The site on this bacterial DUF2513 domain-containing protein posed a mixed chemical problem. Its helices and connecting loop present hydrophobic side chains among lysines and glutamates, so a binder has to cover nonpolar surface while leaving nearby charges either paired or in water.

Target sequence: MRIDLEYIAKILDVFLESEKAHVELPELEENGIALKGEPGFFDEKLVFHMQIAIDNELIGTKSGLARNIKEIGMHQSIDGMGSIISIPIRLTQKGHDFACALNNKEVLQKLKTEFKDAPFKVIFEGGQKLIEHFMKKKLDEILE

Starting nanobody (VHH), the first template: EVQLVESGGGLVQAGGSLRLSCVASGITSDDGFDAWYRQPPGNERDWVATILDDEIYYADSVKGRFTVSRDNAKNTLYLQMNSLEPEDTATYYCWDLDKFIWGQGTLVTVSS

Co-folded model of the target and the binder:
Amino acid sequence: MRIDLEYIAKILDVFLESEKAHVELPELEENGIALKGEPGFFDEKLVFHMQIAIDNELIGTKSGLARNIKEIGMHQSIDGMGSIISIPIRLTQKGHDFACALNNKEVLQKLKTEFKDAPFKVIFEGGQKLIEHFMKKKLDEILE
Amino acid sequence: EVQLVESGGGLVQAGGSLRLSCVASGITSDDGFDAWYRQPPGNERDWVATILDDEIYYADSVKGRFTVSRDNAKNTLYLQMNSLEPEDTATYYCWDLDKFIWGQGTLVTVSS
């Protein structure tokens, strides 16, 4: 499965739009992100993208970085069925920065087209540079 | 108003080396994000390498054979290509994120 930047942007946006310091997994579903695919099993797209977010230190708990999907409340029983435990989770600073970059539609489209097949670190840093570029360009227009 | 000009392409035997240059013409602002891409004949453009501030990333297909460097005094990005293979035959493009522009490309042909 390849990273879907629009899908991960939608996940991260739930945290940006929340007025709470922390989010819990049911809030993703309230915002149109399926938690389960087949009855009783986690959605595979969600599992993949949450693992990517964890691997890249985008999501944390109250006490620090999340290390696995179990720490964010995604538990699998022995029979493979998924259960959700309501655990407070948050964006890290890195997660917030990436979420803000992806929330800019021009940045998102540039990342999807110009950074196709690039490693995640290149995509992340590309997003930060794109935001900086657009901010500099807007500032120059305002001052002139 | 700013243009990127690639050079250094040509015909080379397999196992040979080439050094590509990408020169920014006009007044430029310094940035830390430049890349090389290549387009094999009849195929889509593929990512080759990115320099991001002082960090350099390579596609797996070129890792260990290609080296990116930059000369900020000359506004020049380089791609040193060693141990060239026929599969490296492509038009090579540089890309400048700050200006959102591509160069015109330079053709590299690797004969077997």

All structures and binding outcomes here were computed, and none was tested experimentally. Each design was made from the template, meaning the best sequence so far. Numbering runs sequentially along each chain, without an antibody scheme; residues cited from K110 upward are the target's, and the rest are the binder's.

## Design 1: F33R/E55Q/F100Q

As a result of F33R/E55Q/F100Q, predicted affinity decreased. In the template, F33 of CDR1 lay against the target's F115, V122, E125, G126 and K129, E55 formed a salt bridge with K121, and F100 touched K110, L130 and H133. The variant could not be placed reliably, and no single replacement could be blamed.

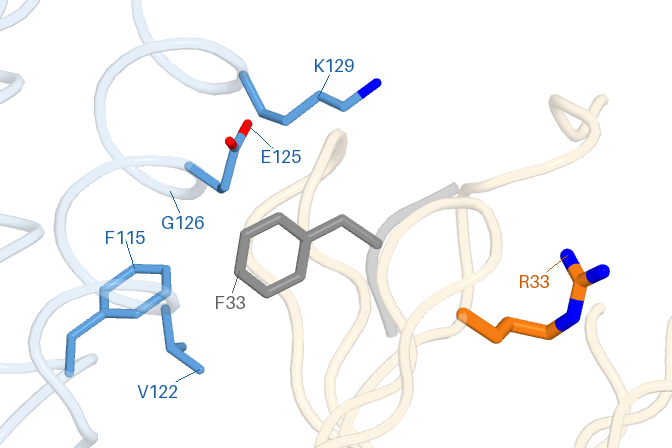
F33R laid onto the template's pose near target F115, V122, E125, G126 and K129, with the old side chain gray, the new one orange and target residues blue. These views use one predicted model apiece and draw its polar contacts as dashes; the text follows the consensus of the predictions, so the two can differ.

## Design 2: F33N

The sequence containing F33N was predicted to bind more loosely than the template. Its position on the target was uncertain. A short, polar amide probably could not replace the ring's coverage of the target's F115 and V122.

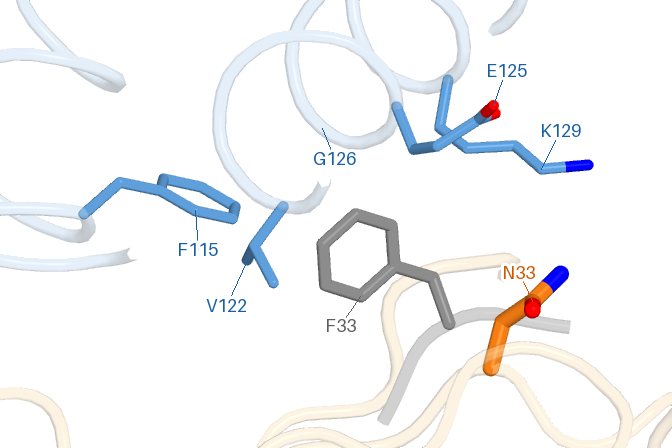
F33N beside target F115, V122, E125, G126 and K129.

## Design 3: L52Y/Y57Q

Compared with the template, L52Y/Y57Q was predicted to reduce affinity. In CDR2, L52 had rested on the target's E125, and Y57 on K121 and V122. No dependable complex emerged, leaving both added bulk at 52 and the lost ring at 57 as possible causes.

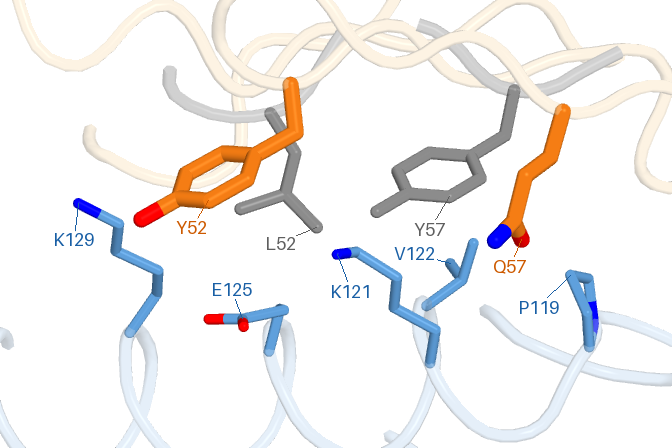
L52Y/Y57Q with target P119, K121, V122, E125 and K129.

## Design 4: F33Q

The bottom line on F33Q was poorer predicted binding, with no settled pose. Glutamine reaches farther than asparagine but also fell short of the template, suggesting that the target's patch around F115 and G126 needed nonpolar character as well as reach.

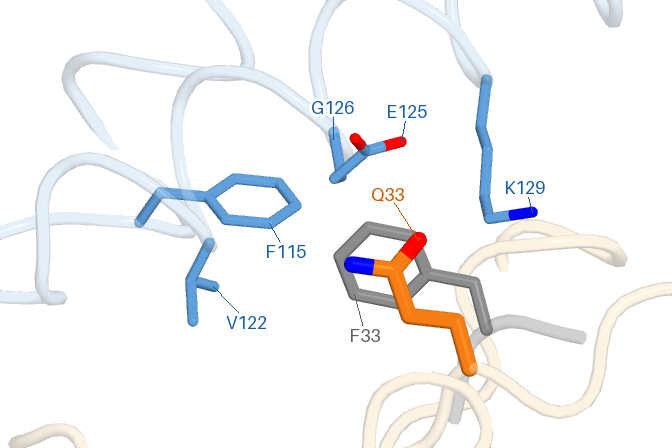
F33Q beside target F115, V122, E125, G126 and K129.

## Design 5: F100V

F100V was flagged as probably indistinguishable from the template in modeled binding, and was not carried forward. Valine at this CDR3 position kept the target's H133 but gave up K110 and L130, while the binder's F33 lost contact with K129. The full reach of the ring at 100 appeared dispensable.

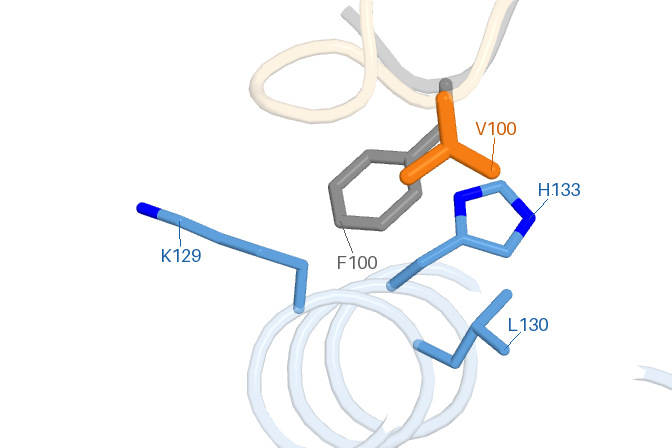
F100V with target K129, L130 and H133, the old binder laid onto the new pose.

## Design 6: E55Y

The E55Y variant was expected to associate less readily than the template. It removed the carboxylate that had paired with the target's K121, and no trustworthy pose was found. Neutral tyrosine cannot form that salt bridge, which plausibly explained the loss.

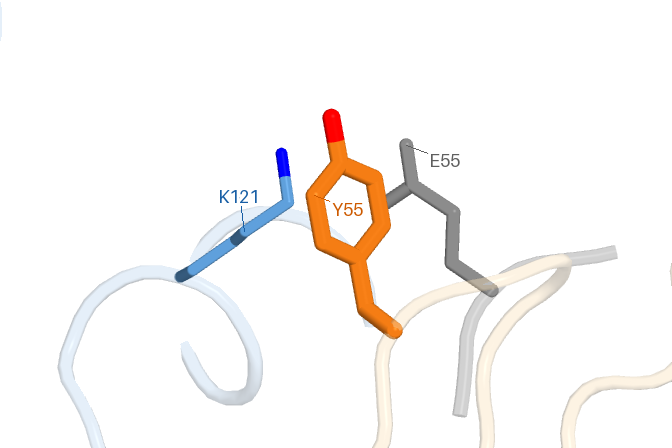
E55Y next to target K121.

## Design 7: L52P/Y57L

With L52P/Y57L, computed affinity fell. The original residues had covered the target's K121, V122 and E125; the new contacts were unresolved. Proline may have distorted the CDR2 backbone, or leucine may have fitted less well than a flat ring.

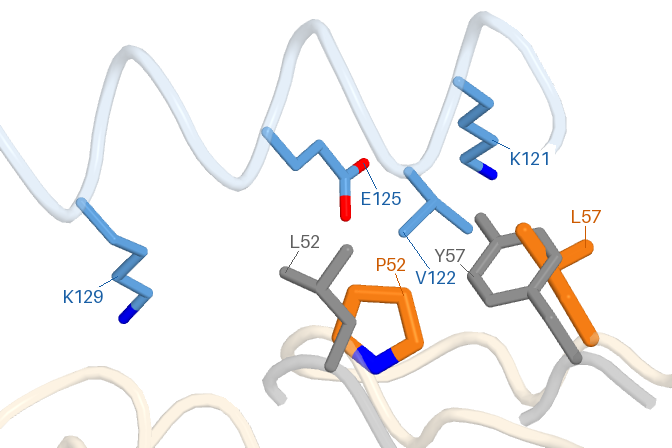
L52P/Y57L with target K121, V122, E125 and K129.

## Design 8: Y57F/L97V

The sequence containing Y57F/L97V was predicted to bind more tightly and became the template. Without the hydroxyl, the ring at 57 kept the target's K121 and V122 and added P119. Shortening the binder's L97 to valine preserved contact with F115 but gave up K129 and L130. A better nonpolar fit against the target's proline was plausible, although neither replacement was tested alone.

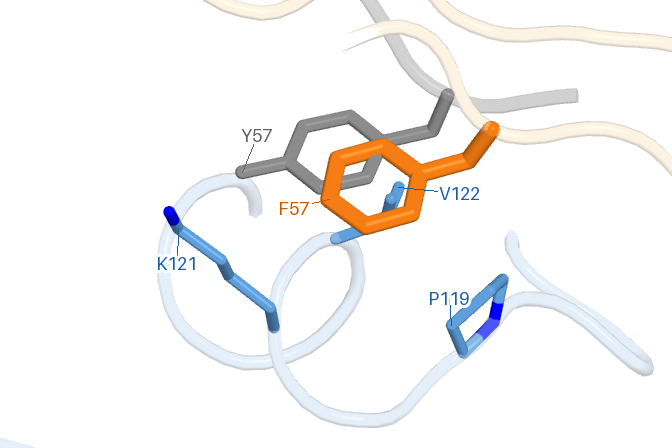
Y57F with target P119, K121 and V122.

## Design 9: T50R

Relative to the new template, T50R was predicted to reduce affinity sharply. Threonine in CDR2 had touched the target's V122, whereas the arginine variant had no reliable placement. A long, charged side chain was probably costly to bury against this hydrophobic surface.

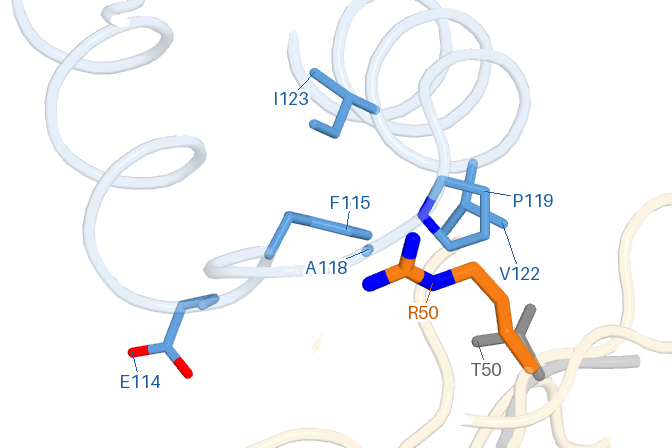
T50R laid onto the template's pose near target E114, F115, A118, P119, V122 and I123.

## Design 10: L52F

For L52F, the bottom line was much poorer predicted binding. Leucine had lain against the target's K121 and E125, and the variant's binding geometry was uncertain. Since both side chains are hydrophobic, the trouble more likely came from the ring's size or rigidity.

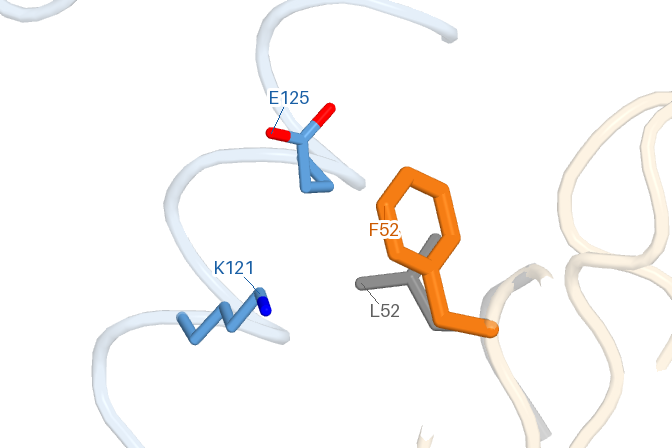
L52F beside target K121 and E125.

## Design 11: T50F

T50F was flagged as probably far tighter in modeled binding and became the template. Where threonine had met only the target's V122, phenylalanine reached F115 too, apparently filling nonpolar space. In the binder's framework, R45 gained a salt bridge with E114, and W47 a hydrogen bond to the K116 backbone. These gains seemed to outweigh the lost contacts of F57 with K121 and V97 with F115.

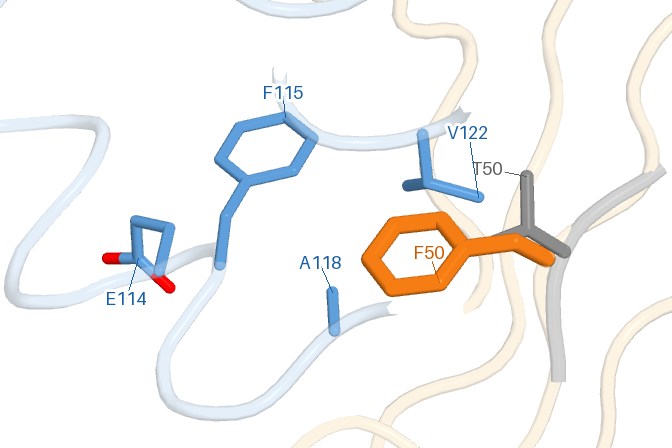
T50F with target E114, F115, A118 and V122.

## Design 12: F50Q/F57I

The F50Q/F57I variant was expected to associate far less readily than the template. Together, the rings had covered the target's F115, P119 and V122, and without them no convincing complex formed in the model. Lost aromatic packing was a likely cause, though each replacement's share was unknown.

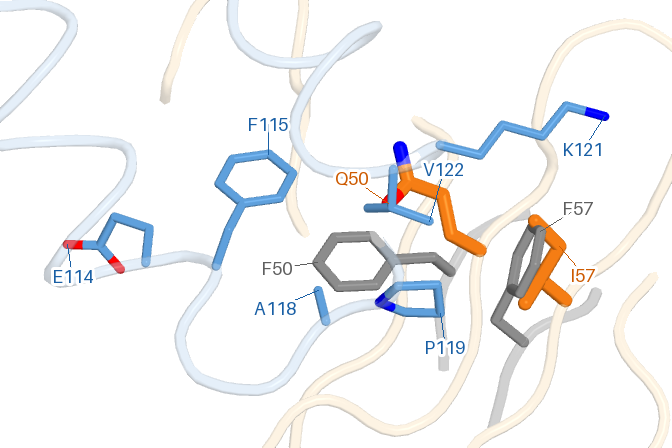
F50Q/F57I with target E114, F115, A118, P119, K121 and V122.

## Design 13: F33H

As a result of F33H, predicted affinity dropped steeply. Histidine retained the target's K129 but lost V122, E125 and G126. New packing by the binder's L52 on V122, and by E55 and F57 on K121, did not compensate. The smaller, more polar ring apparently suited this patch poorly despite being aromatic.

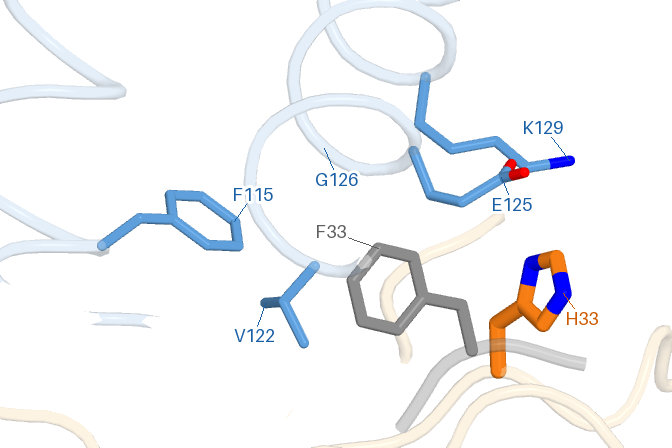
F33H beside target F115, V122, E125, G126 and K129.

## Design 14: G32Y/F33M/F100Y

The sequence containing G32Y/F33M/F100Y bound more tightly in the prediction and became the template. G32 had made no consistent contact, whereas Y32 lay against the target's E125 and K129. Flexible, nonpolar M33 kept E125 and G126 and exchanged V122 and K129 for F115. Y100 retained L130 and H133 and added a hydrogen bond to K110.

Elsewhere, the binder's L52, F57 and W95 gained contacts with V122, K121 and L130, respectively. Any of these changes could have contributed, so the credit stayed with the combination.

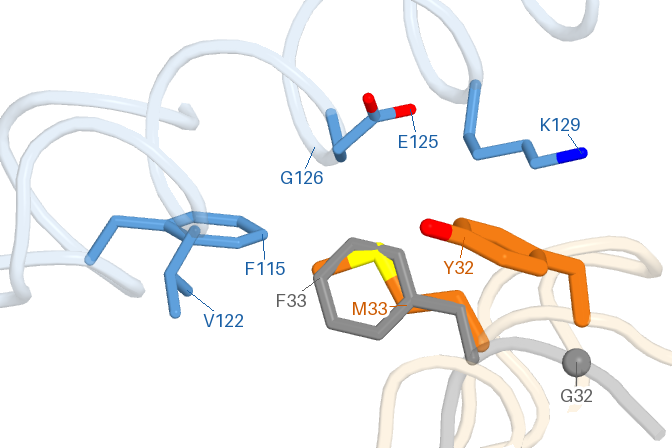
G32Y/F33M with target F115, V122, E125, G126 and K129.

## Design 15: F57L/V97I

Compared with the template, F57L/V97I was predicted to reduce affinity greatly. L57 kept the target's V122 but lost P119 and K121, while position 97 moved from K129 to F115 and L130. The binder's Y32 also left E125 and K129, and W47 lost its hydrogen bond to K116.

Gains included a salt bridge from binder D54 to K121, packing of W95 on E114, and a backbone hydrogen bond between D98 and H133. Such scattered changes suggested a shifted interface, which either replacement could have caused.

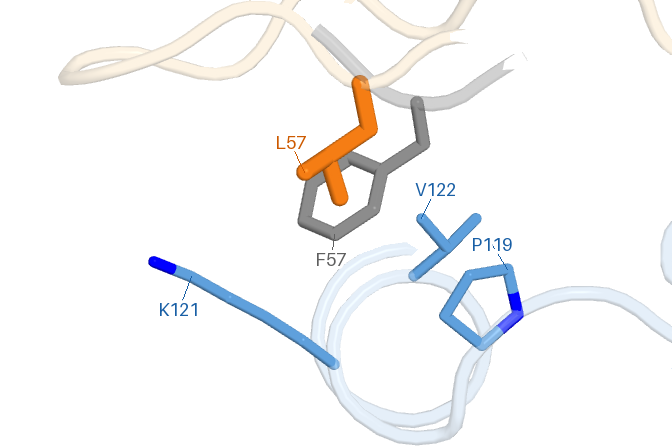
F57L with target P119, K121 and V122.

## The resulting sequence

Design 14 was the best overall, carrying G32Y/F33M/T50F/Y57F/L97V/F100Y. It was predicted to bind far better than the starting nanobody, and its interface was modeled with confidence.

Final sequence: EVQLVESGGGLVQAGGSLRLSCVASGITSDDYMDAWYRQPPGNERDWVAFILDDEIFYADSVKGRFTVSRDNAKNTLYLQMNSLEPEDTATYYCWDVDKYIWGQGTLVTVSS

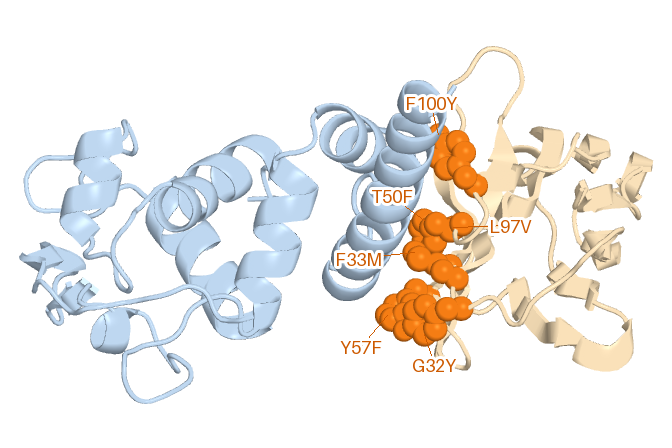
The whole final complex, with the target pale blue, the binder pale orange and side chains that differ from the start as orange spheres.

## What this target wants from a binder

The predictions favored nonpolar coverage of the target's F115, P119 and V122. Phenylalanine at binder position 50 had the clearest support, from a large gain on its own. Position 33 suited a hydrophobic side chain, either phenylalanine or, alongside Y32 and Y100, methionine. Position 57 appeared to prefer an aromatic ring, although it was only changed in combinations, and leucine remained the best choice at 52.

Around that core, the favored model paired the target's charges: binder E55 with K121, R45 with E114, and D98 with K129. Framework Y37 and W47 made hydrogen bonds to the target's backbone, while W95 covered F115 and L130. Position 100 was more forgiving, and the separate values of Y32, V97 and Y100 remained unknown.

The predictions argued against polar or charged residues at 33, arginine at 50, a bulky ring at 52 and tyrosine in place of the acid at 55. With less certainty, they also disfavored glutamine at 50, proline at 52 and giving up the ring at 57.